# Shaping a minibinder against an HD/PDEase domain

Our target is an HD/PDEase domain-containing protein from the Bacteroidota/Chlorobiota group. The site is a largely helical surface near its N-terminus, where a hydrophobic patch is bordered by polar and charged side chains.

Here is the target: MENHEEKALEQMVLAPYVQKSTALRGKYRYVGGNQFRHAFSTFAILLDYHYIDPVLLKASMIHDVFEDVACISKKEIIDLDGDGAKVYNLVMEVTRRKHESKDHYLKQILTNGSKNARILKCADRISNLTDLHMDTFEKDFVKKYIEESKKFVLPMAKEVNQDMLFELSDLIKRRESSMKFAAPFWPMQRKKQ

And here is our starting binder, 63 residues long: MSRLELILRLFPKEPDQLSPETIRDIFEAGRSGAFSSPGDEDYETVAERIFKDAPELRQYYDQ

Folding the sequences together gives this model.
């Protein structure tokens, strides 16, 4: 982290969004932990790639709230601070609608999404691919997740950040290799996305 | 500075806007590896360095 980036972060007030993201603690993840930890992982990945845009960083902390928290309102997000409306719009770009297929959702981000929406989805996917272990997930789910990442998320990364593209490609190769040689042991039901 | 150290230093400086429980949750997320990458400095080493500079933060770590 460069000195000017650290100074910019110290001048941001992220607390309203971090406090809001605690609503995600009640959402269990299949690999263990909760969606609050995932939100922080996504935020941390953005910092690794030198993203210091306040709207992007704020959105990363709450990017799952409309999918994972039953009673969250638009107003509640817009009113968090002066960036609230911009953060809300970005979060909604990366929120899958109730009746929207995953393919349509990802295609919309790739073809019509803002640059920040593509960056955020890339960071989100890096976090989830890092957690995607064959010992925990059903083989068909892993295959589909890898296929989606190749089809939609690698092209997003190619447009916005070559270093993210390299990490995503490496993670995908590692997960494909694990799938090819892993002996399946899946007594559990397939985890929903 | 690593992202782990930066996160653990950044958020506790906002104590009037974050609950003590939320600050503890941030330290627990760090302990779980949420902000860590392979080759990063050990969490305990980073935490002890932070507490040397800001001993009051230890109360959130030791829960």
């Amino acid at each position: 982290m460069e000195n000017h980036e650290e100074k910019a972060l110290e001048q941001m007030v992220l607390a309203p969004y971090v406090q809001k993201s605690t609503a995600l603690r009640g959402k269990y993840r299949y690999v263990g932990g909760n969606q609050f930890r995932h939100a922080f992982s996504t935020f941390a990945i953005l910092l690794d790639y030198h993203y210091i845009d306040p709207v992007l960083l704020k959105a990363s902390m709450i990017h799952d709230v409309f999918e994972d928290v039953a009673c969250i309102s638009k107003k509640e997000i817009i009113d968090l601070d002066g960036d609230g409306a911009k953060v809300y719009n970005l979060v909604m770009e990366v929120t899958r609608r109730k009746h929207e297929s995953k393919d349509h959702y990802l295609k919309q981000i790739l073809t019509n999404g803002s640059k920040n929406a593509r960056i955020l989805k890339c960071a989100d996917r890096i976090s989830n691919l890092t957690d995607l272990h064959m010992d925990t997930f059903e083989k068909d789910f892993v295959k589909k997740y890898i296929e989606e990442s190749k089809k939609f998320v690698l092209p997003m990364a190619k447009e916005v950040n070559q270093d993210m593209l390299f990490e995503l490609s490496d993670l995908i190769k590692r997960r494909e290799s694990s799938m090819k040689f892993a002996a399946p042991f899946w007594p559990m039901q397939r985890k929903k996305q | 500075m690593s992202r782990l150290e930066l996160i653990l230093r950044l958020f506790p400086k906002e104590p009037d806007q974050l609950s003590p429980e939320t600050i503890r949750d941030i330290f627990e997320a760090g302990r779980s590896g949420a902000f860590s990458s392979p080759g990063d400095e050990d969490y305990e080493t980073v935490a002890e360095r932070i507490f040397k500079d800001a001993p009051e933060l230890r109360q959130y770590y030791d829960q």

Every structure and every change in binding you'll meet is computed, with no measurement to confirm it. Mutations are always in the binder, and we compare each variant with the working design, the best one so far.

## Leucine in place of Phe11

We begin in the binder's first helix, where Phe11 rests against the target's Leu14, Val18, Phe40 and Phe43. With leucine here, the predicted verdict is an equivalent binder. Leucine makes no lasting target contact, so the ring seems dispensable despite its hydrophobic surroundings. We keep the starting design.

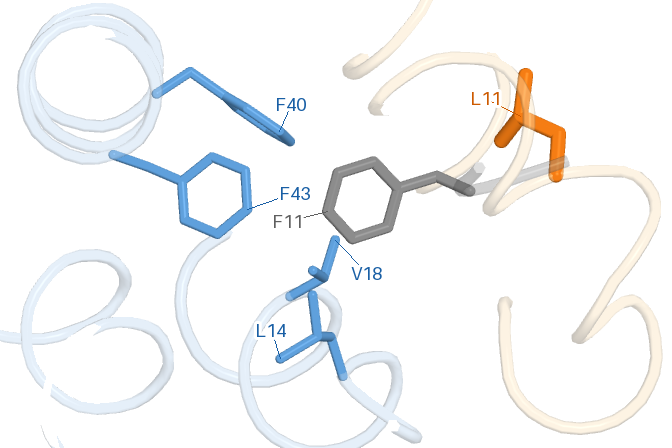
Leucine (orange) in place of Phe11 (gray), with the target's Leu14, Val18, Phe40 and Phe43 in blue. Only one of the repeated predictions is pictured each time, with dashes for its possible hydrogen bonds; a bond that most other predictions lack is treated as absent in the text.

## Arginine in place of Leu10

Next door, Leu10 grazes the target's Leu9, Glu10 and Leu14. For this binder, arginine is predicted to be binding-neutral. It hydrogen-bonds to the target's Met12 backbone, while binder Ala34 loses touch with target Arg37. Gains and losses may cancel, and we leave it behind.

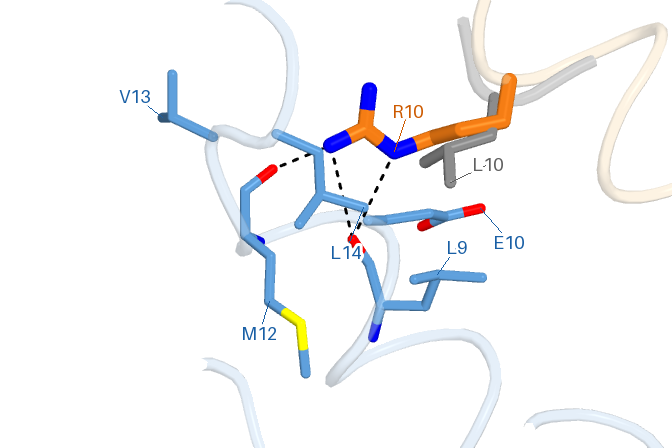
Arginine in place of Leu10, near the target's Glu10, Met12 and Leu14.

## Aspartate in place of Arg3, arginine in place of Ile26, glutamate in place of Ala34

Arg3, in the first helix, forms a salt bridge with the target's Asp48. Ile26, in the second, touches target Val18 and Phe40, and Ala34, in a loop, meets target Arg37. Checked in silico, this looks like a major downgrade, and we drop it. No reliable bound structure emerges. Facing an acid with an acid could hurt, as could putting charge on the hydrophobic patch.

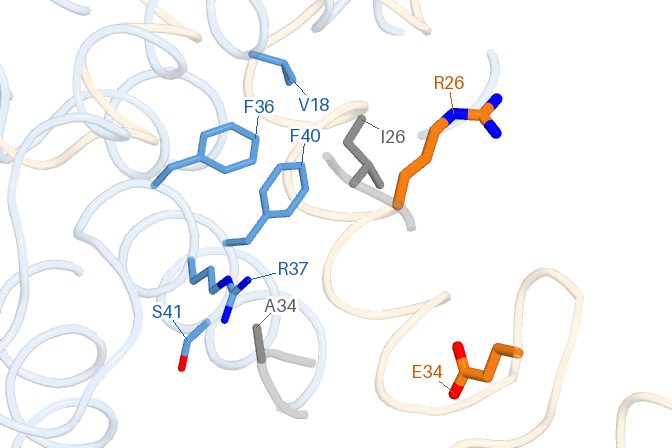
Arginine in place of Ile26 and glutamate in place of Ala34, laid onto the earlier pose beside target Val18, Arg37 and Phe40.

## Glutamate in place of Asp25

Asp25, in the second helix, pairs with the target's Arg25 and leans on its Phe36. Carrying glutamate, the binder is predicted to attach about as firmly. The longer acid keeps the same partners, which probably explains the tie. Aspartate stays.

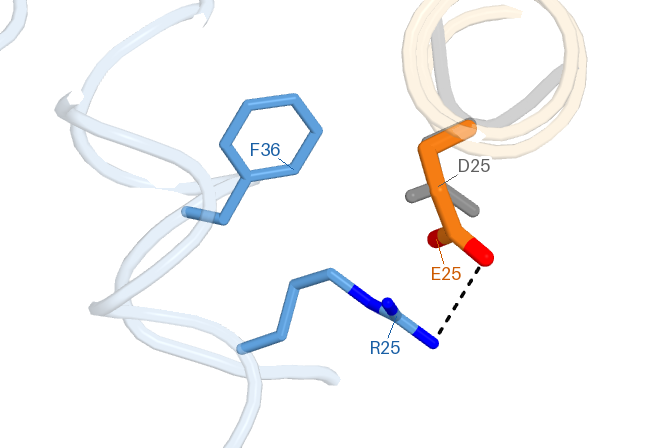
Glutamate in place of Asp25, beside target Arg25 and Phe36.

## Serine in place of Thr22, aspartate in place of Ser37

The binder's Thr22, in the second helix, hydrogen-bonds to target Gln19 and touches target Thr22. Ser37, in a loop, just brushes target Asp48. These mutations are expected to weaken binding, so neither stays. The model cannot place this variant with confidence; the lost methyl group or repulsion from Asp48 might be responsible.

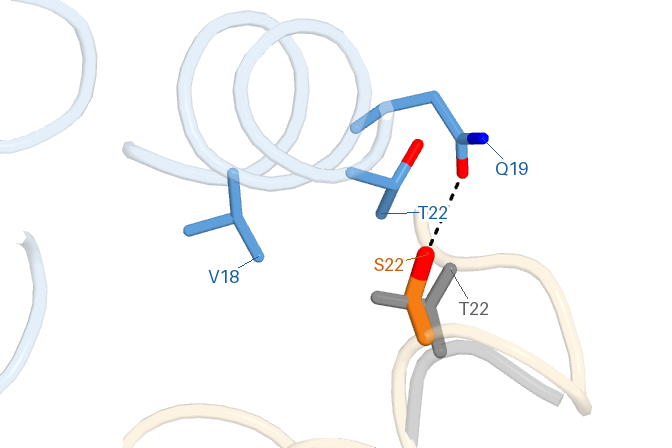
Serine in place of Thr22, near the target's Val18, Gln19 and Thr22.

## Leucine in place of Asp25, glycine in place of Ala34

Here we replace Asp25, the partner of target Arg25, and trim Ala34, which touches target Arg37. Predicted affinity shows no real departure from the working design, which stands. Leucine lies against target Thr22, Arg25 and Phe36, while glycine makes only glancing contact. Nonpolar packing may make up for the missing salt bridge.

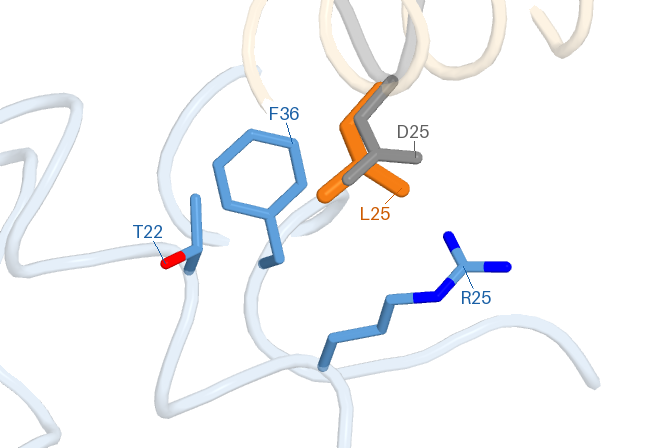
Leucine in place of Asp25, with target Thr22, Arg25 and Phe36.

## Phenylalanine in place of Leu10, tyrosine in place of Phe11

Leu10 skims the target's Leu9, Glu10 and Leu14, and Phe11 sits on the hydrophobic patch. With both enlarged, the computed verdict is an impaired binder, which we set aside. Its placement is uncertain. Adjacent rings may crowd the patch, or tyrosine's hydroxyl may lack a partner.

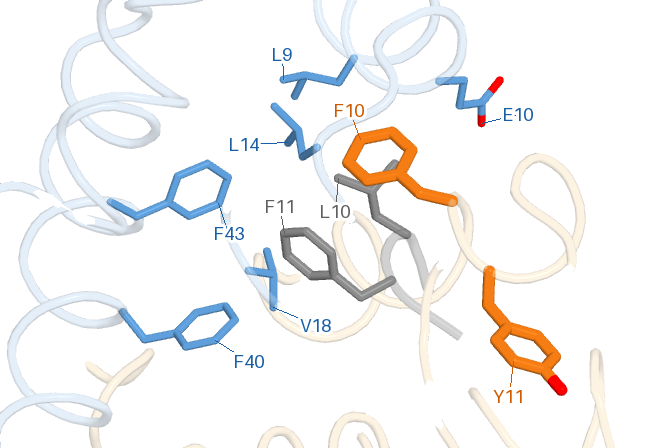
Phenylalanine in place of Leu10 and tyrosine in place of Phe11, laid onto the earlier pose near target Leu14, Phe40 and Phe43.

## Leucine in place of Phe35

Phe35 reaches from a binder loop to the target's Phe40. For this binder, leucine is predicted to help binding, and it enters the working design. It still touches Phe40, while binder Leu10 gains contact with target Leu9, and binder Glu21 with target Arg25. Perhaps the smaller side chain lets the whole binder settle better.

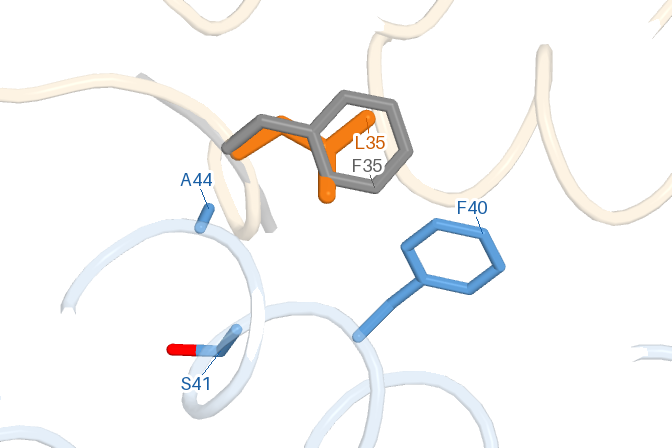
Leucine in place of Phe35, beside target Phe40, Ser41 and Ala44.

## Proline in place of Leu18, alanine in place of Asp25

Leu18, in the loop after the first helix, contacts target Ala15, Val18 and Gln19; Asp25 pairs with target Arg25. In the computation, this looks like a severe downgrade, and we discard it. No trustworthy complex appears. Proline could distort the loop, and alanine offers neither aspartate's charge nor leucine's bulk, but we cannot separate the effects.

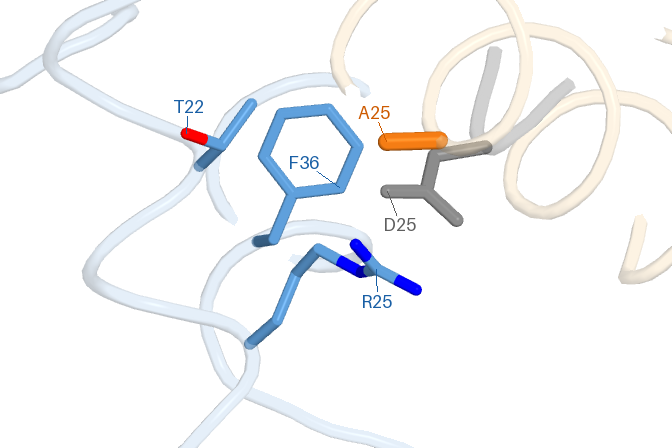
Alanine in place of Asp25, near target Thr22, Arg25 and Phe36.

## Alanine in place of Met1, tryptophan in place of Arg3, tyrosine in place of Glu28

The binder's Met1 lightly touches the target's Met1 and Glu6. Arg3 pairs with target Asp48, and Glu28, in the second helix, grazes target Arg37. Carrying these mutations, the binder is predicted to attach far less firmly, so we move on without them. There is no dependable structure to inspect, though losing Arg3's charge is a natural suspect.

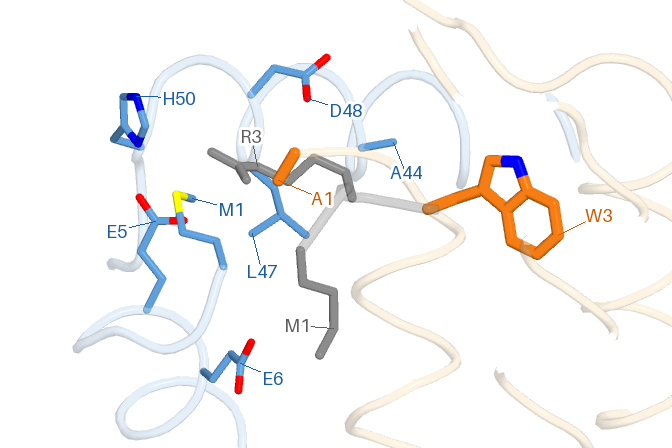
Alanine in place of Met1 and tryptophan in place of Arg3, laid onto the earlier pose near target Met1, Glu6 and Asp48.

## Threonine in place of Ile7, leucine in place of Phe11, alanine in place of Ser37

Ile7, in the first helix, touches target Phe40, Phe43, Ala44 and Leu47. Phe11 shares that patch, and Ser37 now hydrogen-bonds to target Asp48. Together, these mutations are expected to improve binding, and we carry them all forward.

Threonine keeps Ile7's partners except Leu47, Leu11 has no persistent contact, and alanine gives up the hydrogen bond. Elsewhere, binder Leu10 trades target Leu9 and Glu10 for Leu14 and Phe40, and binder Arg3 adds a salt bridge to target Glu167. Smaller side chains may let the helix reseat, though no single mutation can claim the credit.

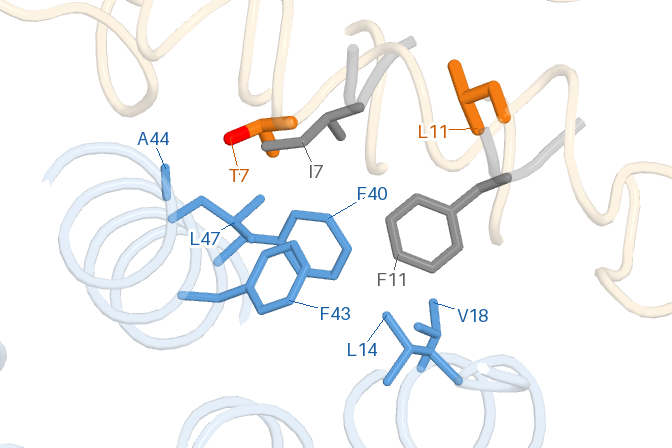
Threonine in place of Ile7 and leucine in place of Phe11, with target Leu14, Phe40, Phe43 and Ala44.

## Glutamate in place of Asp25, aspartate in place of Glu28, leucine in place of Ala47

Asp25 pairs with target Arg25, Glu28 skims target Arg37, and Ala47, in the third helix, has no regular target partner. Predicted affinity falls steeply, and the working design stands. Glu25 still touches Arg25 but without a salt bridge; the other positions' contacts are unchanged. Since glutamate alone was tolerated earlier, these contacts hardly explain so large a drop.

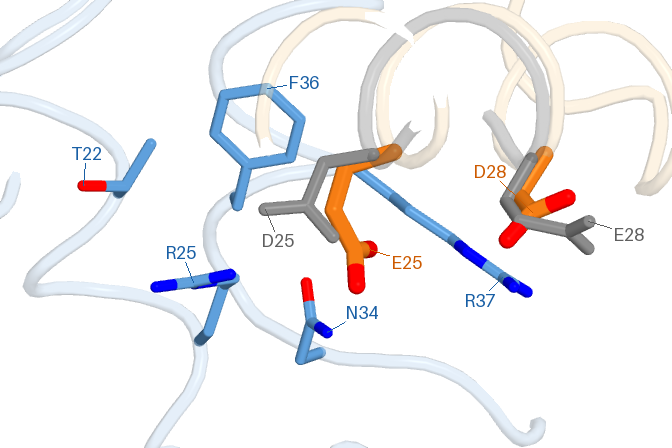
Glutamate in place of Asp25 and aspartate in place of Glu28, near target Arg25, Phe36 and Arg37.

## Alanine in place of Pro15, valine in place of Ala47

Neither Pro15, in the first helix, nor Ala47, in the third, keeps contact with the target. The predicted verdict is a much improved binder, and this becomes our working design. The new residues also stay off the target, although binder Leu35 now reaches target Ala44. The contacts explain little; the benefit may lie in the binder's own fold.

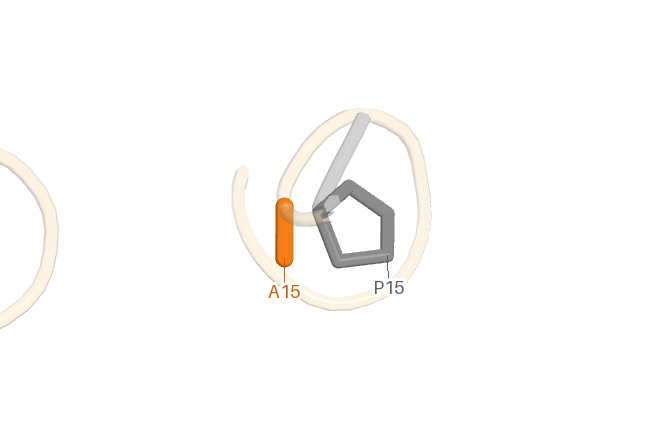
Alanine in place of Pro15, with no target residue close enough to draw.

## Lysine in place of Arg3, serine in place of Leu6, lysine in place of Glu14

These all lie in the first helix. Arg3 pairs with target Asp48 and Glu167, Leu6 touches target Met1 and Leu47, and Glu14 hydrogen-bonds to the backbone of target Leu14 and Ala15. For this binder, the combination is predicted to hinder binding greatly, and we reject it. The binder sits differently: Lys3 pairs with target Asp131, Lys14 takes over Asp48, and Ser6 comes away. Positive charge at position 3 apparently cannot hold the original arrangement through these changes.

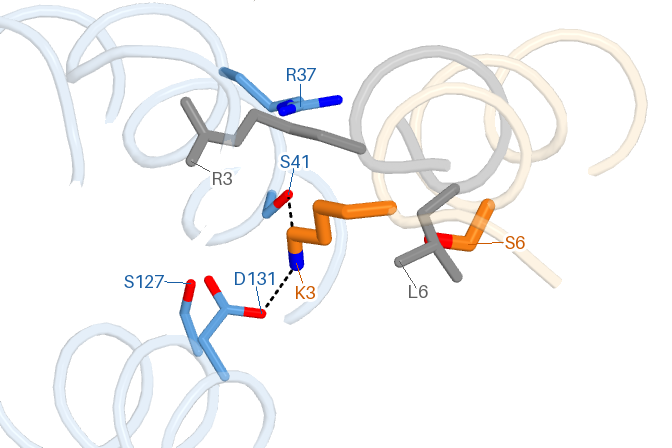
Lysine in place of Arg3 and serine in place of Leu6, with the old binder laid onto the new pose near target Arg37 and Asp131.

## Isoleucine in place of Arg3, isoleucine in place of Glu14, leucine in place of Ser19

Arg3 holds the target's acids, Glu14 binds its backbone, and Ser19, in a loop, hydrogen-bonds to target Gln19. Tested computationally, this looks like a large downgrade, and it goes no further. The model finds no convincing fit, plausibly because hydrocarbon side chains cannot replace those polar bonds.

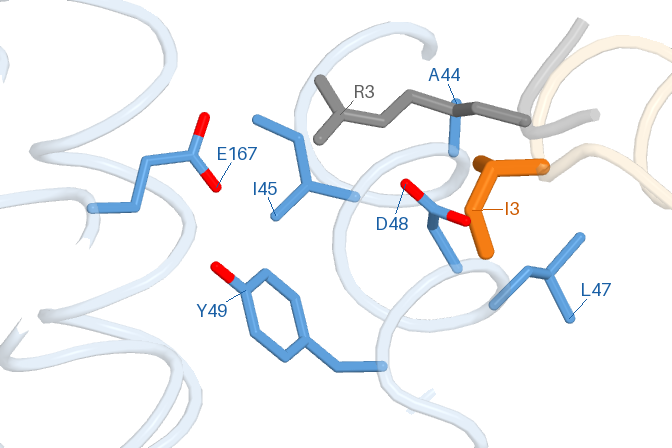
Isoleucine in place of Arg3, laid onto the earlier pose near target Asp48 and Glu167.

## Isoleucine in place of Leu35

Leu35 sits against the target's Phe40 and Ala44. Carrying isoleucine, the binder is expected to attach with much the same firmness. The same partners remain, suggesting that either branching pattern fits. We keep leucine.

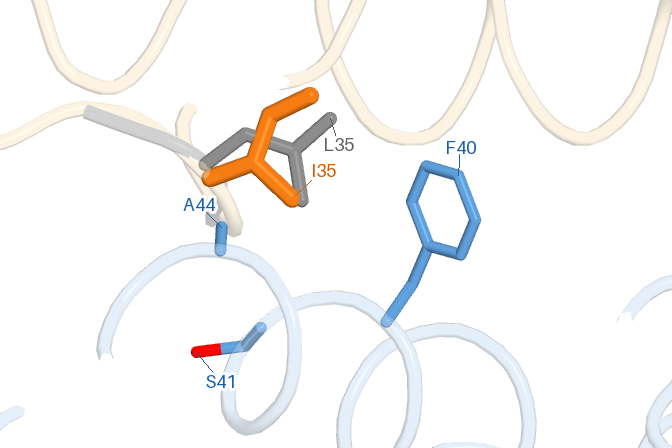
Isoleucine in place of Leu35, beside target Phe40 and Ala44.

## Tyrosine in place of Arg3

Besides pairing with target Asp48 and Glu167, Arg3 lies along target Ala44 and Ile45. Tyrosine is expected to weaken binding sharply, so arginine stays. Tyrosine hydrogen-bonds to Asp48, but the salt bridges at this position vanish and the binder shifts. Its Thr7 leaves target Phe43 and Ala44, and its Leu10 leaves target Phe40. This lone mutation is our clearest sign that arginine anchors the helix.

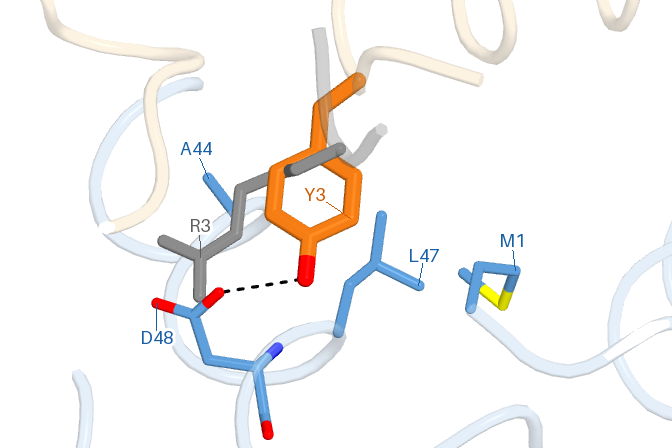
Tyrosine in place of Arg3, with the old binder laid onto the new pose near target Ala44, Leu47 and Asp48.

## Glutamine in place of Glu14, valine in place of Ile26, valine in place of Ala34

Glu14 binds the backbone of target Leu14 and Ala15, and Ile26 touches target Phe40. Ala34 meets target Arg37, and its backbone hydrogen-bonds to target Ser41. Computed affinity drops far below the working design, which we keep. The new residues retain these contacts, but binder Lys13 loses its hydrogen bond to target Met12, and binder Leu35 leaves target Ala44. Those modest changes don't readily account for the decline.

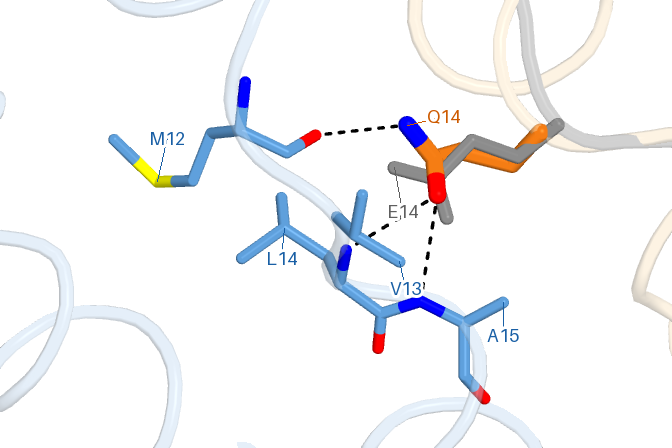
Glutamine in place of Glu14, beside target Met12, Val13, Leu14 and Ala15.

## What this target wants from a binder

The best design overall carries Thr7, Leu11, Ala15, Leu35, Ala37 and Val47. It has a confidently modelled interface and is predicted to bind far better than the start.

Here is its sequence: MSRLELTLRLLPKEADQLSPETIRDIFEAGRSGALSAPGDEDYETVVERIFKDAPELRQYYDQ

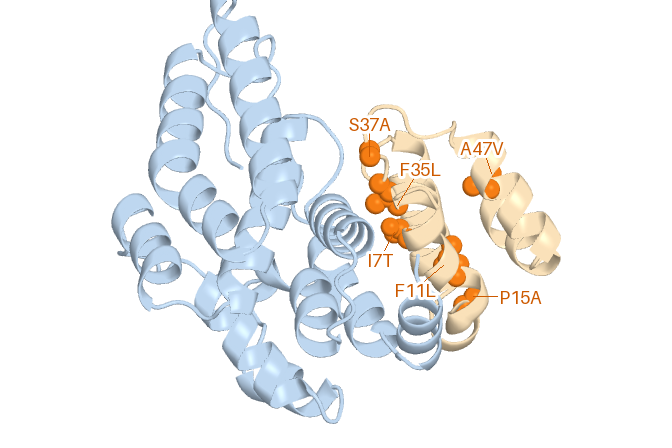
The final complex, with the target pale blue, the binder pale orange and side chains that differ from the start as orange spheres.

At the centre, the predictions favor moderately sized side chains. The binder's Thr7, Leu10, Ile26 and Leu35 gather around target Phe40, with its Leu6 and Leu18 covering nonpolar surface on either side. Leucine or isoleucine suits binder position 35, and position 11 needs no ring.

Around the rim, they favor matched polar partners, most clearly binder Arg3 against target Asp48 and Glu167. Binder Glu14 holds the target backbone at Leu14 and Ala15, while binder Ser19 and Thr22 hydrogen-bond to target Gln19, though none was tested alone. Binder Glu21 and Asp25 meet target Arg25, but position 25 has also tolerated glutamate and, alongside Gly34, leucine.

The predictions argue against replacing Arg3 and, less directly, against adjacent rings at binder positions 10 and 11, charge at 26, proline at 18, or stripping the rim's hydrogen bonds. They also favor looking beyond the interface, since the largest predicted gain comes from Ala15 and Val47 together, and neither holds on to the target.